# Side-chain swaps in a minibinder against a GmrSD domain protein

The target is GmrSD restriction endonucleases N-terminal domain-containing protein.

Target sequence: MRLEDIKQLIEPGNYEVCVGLNKLERRIKEFEEDYALELNPDFQRGHVWTEEQQISYVEYFLKGGRTDTIIYFSCPFFEKGTVDDYYNGLFDYPMVCVDGLQRLTALRKALNHEIKIFGHYLNEFEDEIVFLRKIQRLKFNINTLPTKNDVIKWYLEMNTTGTPHSKEEIERVKKLLL

Starting binder: NVDASIERLRRKLAEARADYDEAVRRYGPEDPNGIEALSGRQRVEQYERLLARALRIRARQAQ

Computed backbone of the complex, before any changes:
Amino acid sequence: MRLEDIKQLIEPGNYEVCVGLNKLERRIKEFEEDYALELNPDFQRGHVWTEEQQISYVEYFLKGGRTDTIIYFSCPFFEKGTVDDYYNGLFDYPMVCVDGLQRLTALRKALNHEIKIFGHYLNEFEDEIVFLRKIQRLKFNINTLPTKNDVIKWYLEMNTTGTPHSKEEIERVKKLLL
Amino acid sequence: NVDASIERLRRKLAEARADYDEAVRRYGPEDPNGIEALSGRQRVEQYERLLARALRIRARQAQ
């Protein structure tokens, strides 16, 4: 038996970019237009964080938190073709969020002034724009997995390490595989 | 409709270039506070690549 024969996990994408928090909403809108982004595909849990969890994450992030600062996407045409190719049926799925949907949602709510951070809506702070512009720790990683089944496998690999999901949720998502 | 996509991408590229030029003017292209300029350059490059792809698709459809 050899260690080099061990089946490896799916690798993340080669494209990784910093996204300034002051430009987050614009960037998401661009992904919707250019890559037909679906933030909540059928394998995602939707909005499972409480408001308290959303606030806690955003406060951690703004305090300089360094963990969980990468949002993972996959788009089979990101480096080849255009969104028109997808609409013409040439690609299996559009851009989807694979990991970090809850974190992204929390950040967007805070930046849209829908939840209070440090006891205030962010636009109540004098230096909101200047402070958010300096924060470049949010990163997007974009994979180009060829099929939706590959994406679901990657989702399961990323979401069954560290903090476990319930058996029921894991089984629900596994049933989306053929 | 590739023609509509080309028009949109030309508009987005012009916006990205204007944003990049503003960021370079304000922060310089390479200073530590100029990460917006560096990220803006990447955004310009991505729209240039998308536009080039759309133009190639249109040329292929015209054959």

All structures and binding outcomes here are computed predictions, not measurements.

## The salt bridges

Round 1 is R8M+A54Q. Binder R8, on helix 1, forms a salt bridge with target D34, while binder A54, on helix 2, grazes target T82. The variant is predicted to lose much of its affinity and has no reliable pose. The lost charge pair is a likely cause, though either swap could contribute.

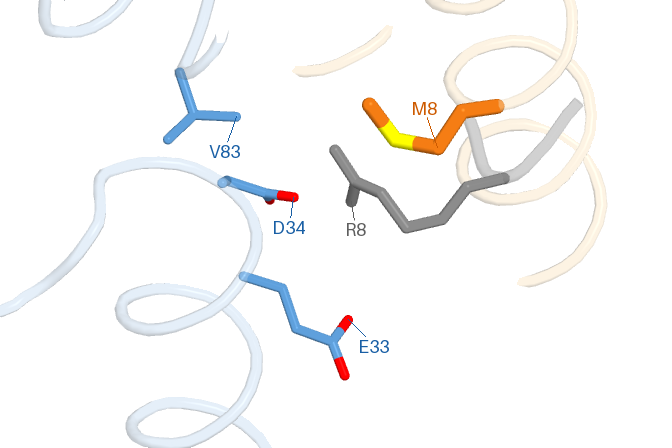
R8M near target E33, D34 and V83, with the old side chain gray, the new one orange and target residues blue. In every panel, a dashed line is a polar contact in that particular model; some don't hold up in repeat predictions, and the text doesn't count them.

Round 2, D19E, lengthens a helix 1 acid that pairs with target R26. In the prediction, it underperforms the starting design. Its new contacts are uncertain, but with the charge unchanged, reach probably matters.

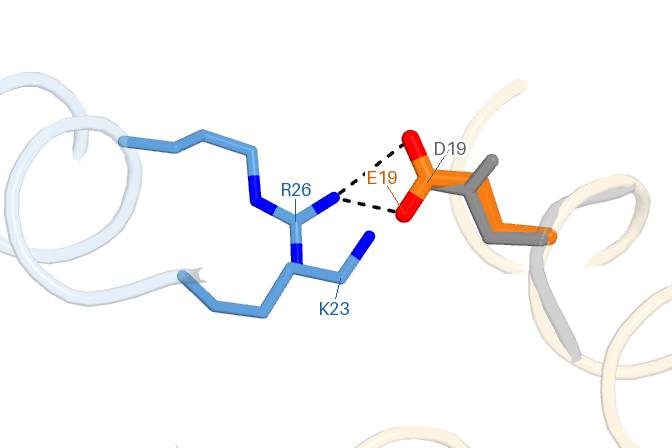
D19E beside target K23 and R26.

Round 3, R8I, changes only the arginine that bridges to target D34. The interface is expected to become much weaker, and no clear pose emerges. Neither isoleucine nor methionine can pair with a carboxylate, which suggests this position needs its charge.

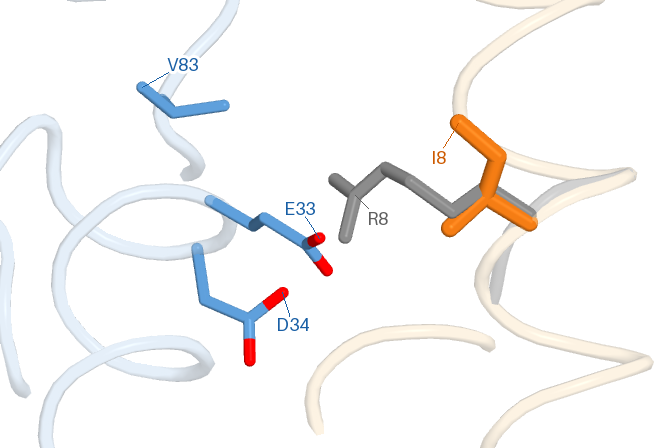
R8I overlaid on the earlier pose, near target E33, D34 and V83.

Round 4 is E36Y, on helix 2, where the glutamate pairs with target K23 and rests against target R133. Scoring suggests poorer binding. The tyrosine cannot be placed reliably, but a neutral ring presumably gives up the attraction to lysine.

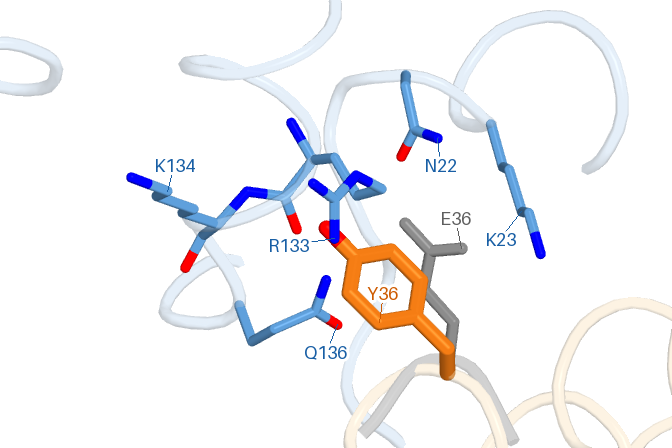
E36Y on the earlier pose, near target K23, R133 and Q136.

Round 5, K12R+E36V, replaces that glutamate along with a helix 1 lysine that lies against target E30 and pairs with it. Predicted affinity falls sharply, leaving the pose unresolved. Losing the acid may again hurt, but the arginine's share is unknown.

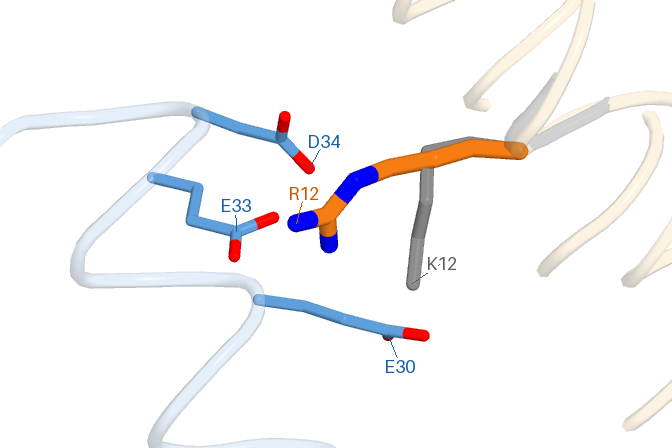
K12R on the earlier pose, with target E30, E33 and D34.

## The first half of binder helix 2

Round 6 is I35P+Q42M. Binder I35 touches target Q136, and binder Q42 sits against V17 in a target strand. The modelled binder underperforms the start, with no dependable pose to show which swap is responsible.

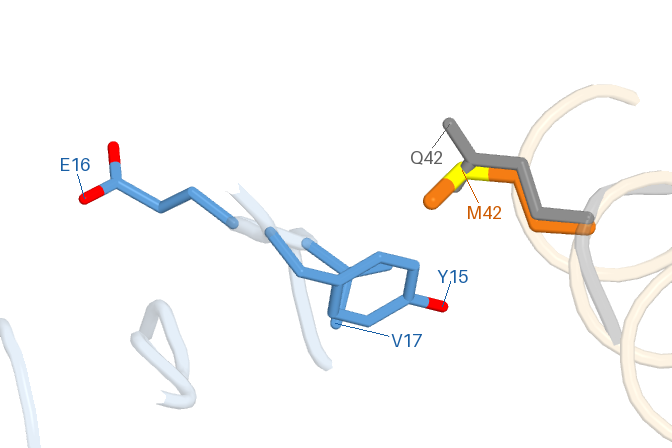
Q42M on the earlier pose, beside target Y15, E16 and V17.

Round 7, R43A, trims an arginine that bridges to target E30 and leans on target R26, close to the like charges of target R26 and R27. The predicted interface becomes far weaker, and its geometry is uncertain. The long side chain's contacts apparently outweigh any repulsion.

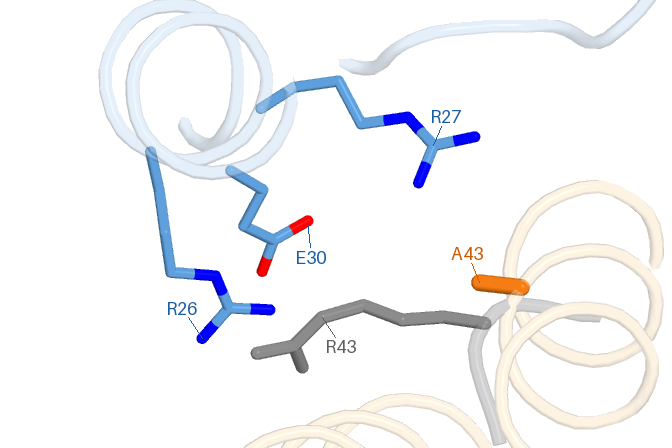
R43A facing target R26, R27 and E30.

## The target helix and the loop around T82

Round 8, L9D, replaces a helix 1 leucine that just brushes target D34. Scoring suggests much poorer binding. There is no trustworthy pose, but two neighboring carboxylates would probably repel.

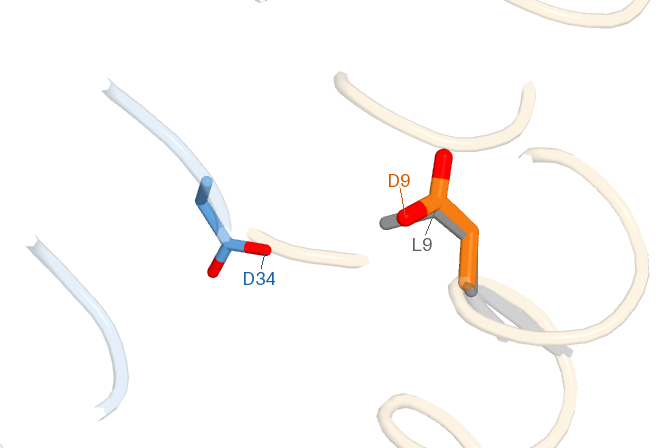
L9D on the earlier pose, next to target D34.

Round 9 is L50W+R53Y, both on helix 2. Binder L50 nestles against target D34 and Y35. Binder R53 lies along target E79, G81 and T82 and hydrogen-bonds to the backbone of target F78 and G81. The variant is predicted to lose a great deal of affinity and cannot be positioned with confidence. Tryptophan may crowd the site, or tyrosine may fail to replace arginine's hydrogen bonds.

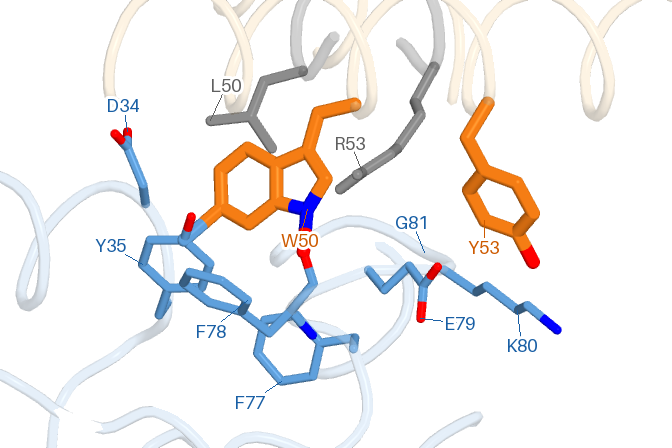
L50W+R53Y with target D34, Y35 and F77 through G81.

Round 10, S5N+L9N, alters a helix 1 serine hydrogen-bonded to target D84 and the leucine near target D34. The interface is expected to weaken greatly, and the new contacts are unclear. Asparagine could be too long at position 5, too polar at position 9, or both.

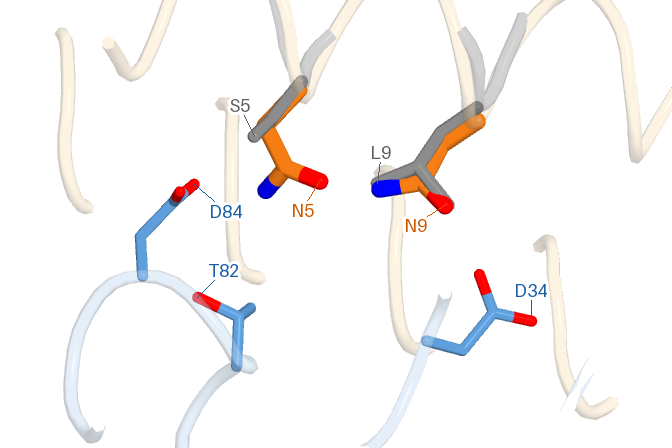
S5N+L9N on the earlier pose, with target D34, T82 and D84.

Round 11 is N33H+R43E. Binder N33 is a loop residue with no steady target contact, and binder R43 pairs with target E30. The computed result falls short of the start, again without a settled pose. Charge reversal should break the bridge, yet the drop is smaller than with R43A, so side-chain length or N33H may compensate.

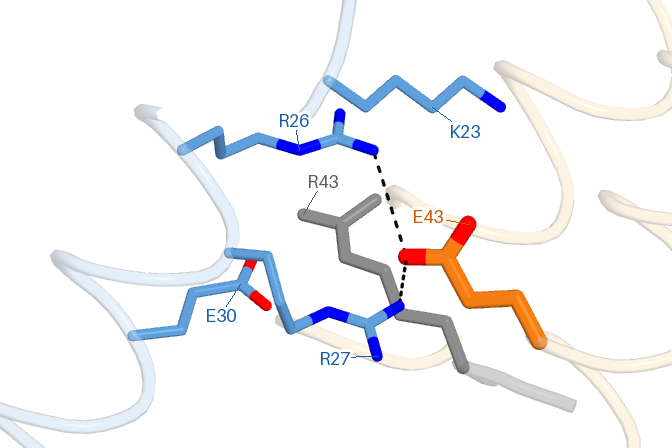
R43E among target K23, R26, R27 and E30.

Round 12, L9F, puts a ring in place of the leucine that scarcely reaches target D34. Scoring suggests much better binding, making this the best design so far, and the swap is carried forward. F9 lies against target D34 and T82, probably filling space that leucine leaves open and that aspartate and asparagine cannot fill. Elsewhere, binder S39 meets target C18 and binder Q42 gains hydrogen bonds to the backbone of target E16 and C18, while binder L50 loses touch with target D34.

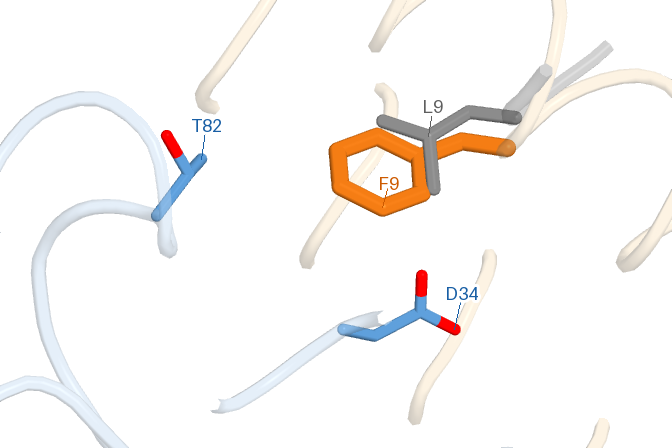
L9F with target D34 and T82.

## Helix 2 along the target strand and loops

Round 13 adds S39Y+R53K to the F9 design. Binder S39 touches target C18, and binder R53 lies along target E79 to G81, bonding to the backbone of target F78 and G81. The variant is expected to lose much of its affinity, and its placement is unclear. Tyrosine may be too bulky beside the strand, and lysine lacks arginine's broad array of hydrogen-bond donors, but neither swap is tested alone.

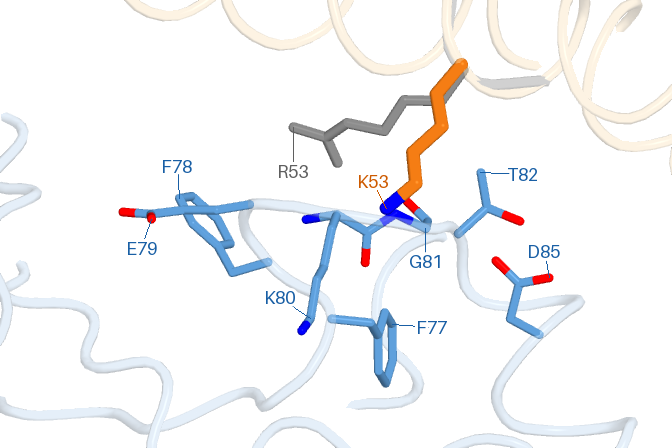
R53K on the earlier pose, with target F77 through T82 and D85.

Round 14 is I35V+Q42M. Binder I35 now touches target C18 and Q136, while binder Q42 rests on target V17 and bonds to the backbone on either side. The prediction puts it far behind the best design so far, with no firm pose. Methionine cannot make those bonds, which may explain the drop, although the shorter valine could also lose packing.

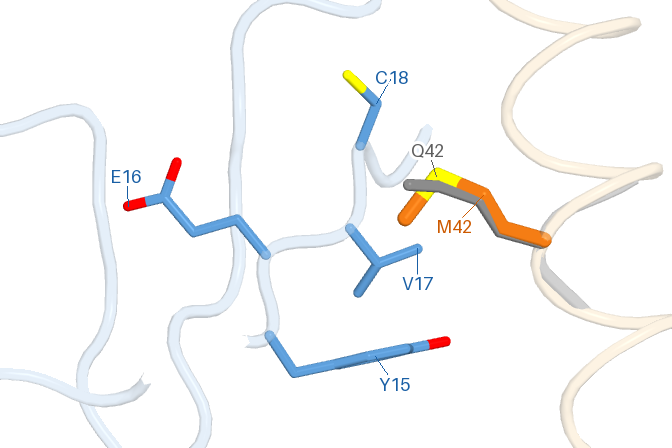
Q42M on the earlier pose, along target Y15 through C18.

Round 15, E36A, removes the acid paired with target K23. The modelled interface becomes much weaker than the F9 design's. Its contacts are unresolved, but tyrosine, valine and alanine here all accompany losses, suggesting that the carboxylate matters.

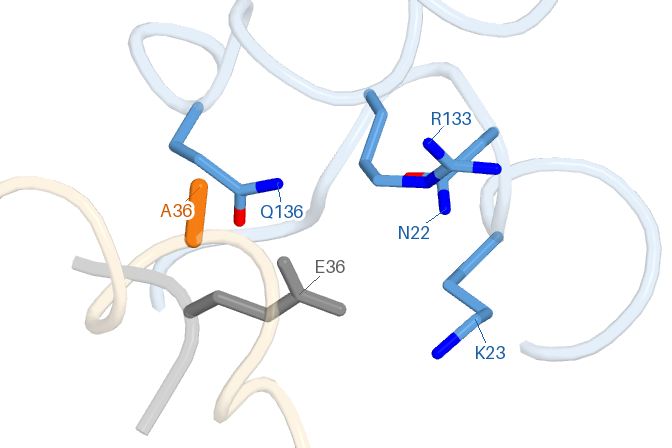
E36A on the earlier pose, near target K23, R133 and Q136.

## The acidic face of the target helix

Round 16 is K12H+I35P. In the F9 design, binder K12 leans on target E30 and pairs with target E33, and binder I35 touches target C18 and Q136. Scoring suggests far better binding, so both swaps join L9F in the best design so far.

H12 fits against target E30 and E33 and hydrogen-bonds to target E33 and D34, while P35 only skims target C18. Binder R8 gains a bond to the backbone of target E33, and binder D19 settles against target K23. In exchange, binder Q42 loses its strand hydrogen bonds, binder R53 loses its bond to target F78, and binder E15 approaches the like charge of target E30.

The compact, polar histidine ring may suit this acidic patch, and proline may steady the start of helix 2. Neither can be credited alone, and I35P also appears in the predicted loss of round 6.

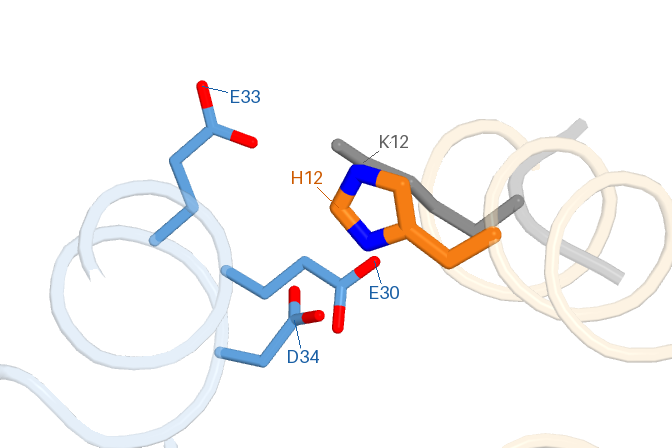
K12H with target E30, E33 and D34.

Round 17 is Y47I+R53K. Binder Y47, on helix 2, covers target E30 and D34 and hydrogen-bonds to the latter. Binder R53 now touches target T82 and pairs with target D85. Predicted affinity drops steeply, with no convincing pose, and neither swap is kept. Isoleucine lacks the ring and hydroxyl, a plausible cause, though R53K features in both this loss and round 13.

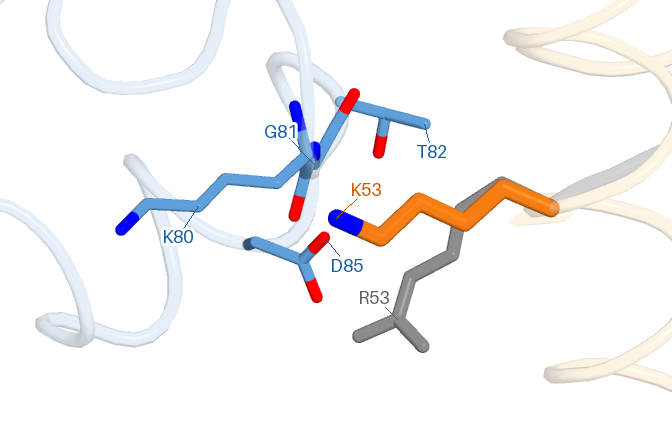
R53K on the earlier pose, near target K80, G81, T82 and D85.

## The whole interface

The best design overall is L9F+K12H+I35P, predicted to bind far better than the start.

Its sequence: NVDASIERFRRHLAEARADYDEAVRRYGPEDPNGPEALSGRQRVEQYERLLARALRIRARQAQ

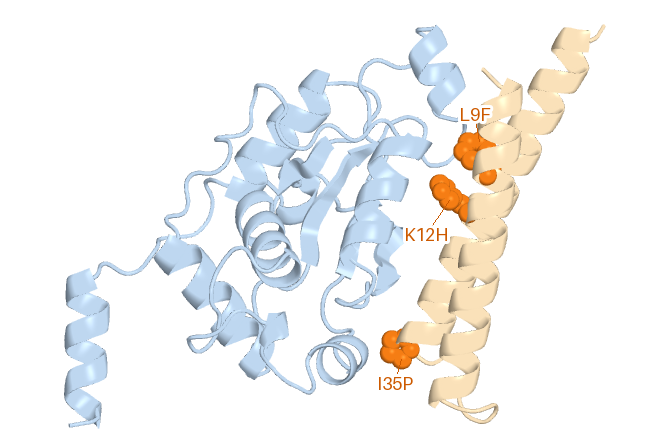
The final complex, with the target pale blue, the binder pale orange and the side chains of L9F+K12H+I35P as orange spheres.

The predictions favor meeting target E30, E33 and D34 with positive charges and hydrogen-bonding rings: binder R8, R43, Y47 and H12, the last supported only together with P35. They also favor phenylalanine at binder position 9, spanning target D34 and T82, the one swap that helps in isolation.

Near the target's basic residues, they favor keeping binder D19 and E36. In the final model, binder D19 pairs with target K23 and R27 and binder E22 with target K23, while binder E36 rests on target Q136, so its role may go beyond a salt bridge.

Evidence from paired swaps more tentatively supports small polar residues at binder positions 5 and 39, glutamine at 42, leucine at 50 and arginine at 53. Binder Q46 and R49, never varied, hydrogen-bond to the target backbone around F78.

The predictions argue against stripping charge from binder positions 8, 36 or 43 and against small polar or acidic residues at 9. Even a swap as conservative as D19E carries a predicted cost.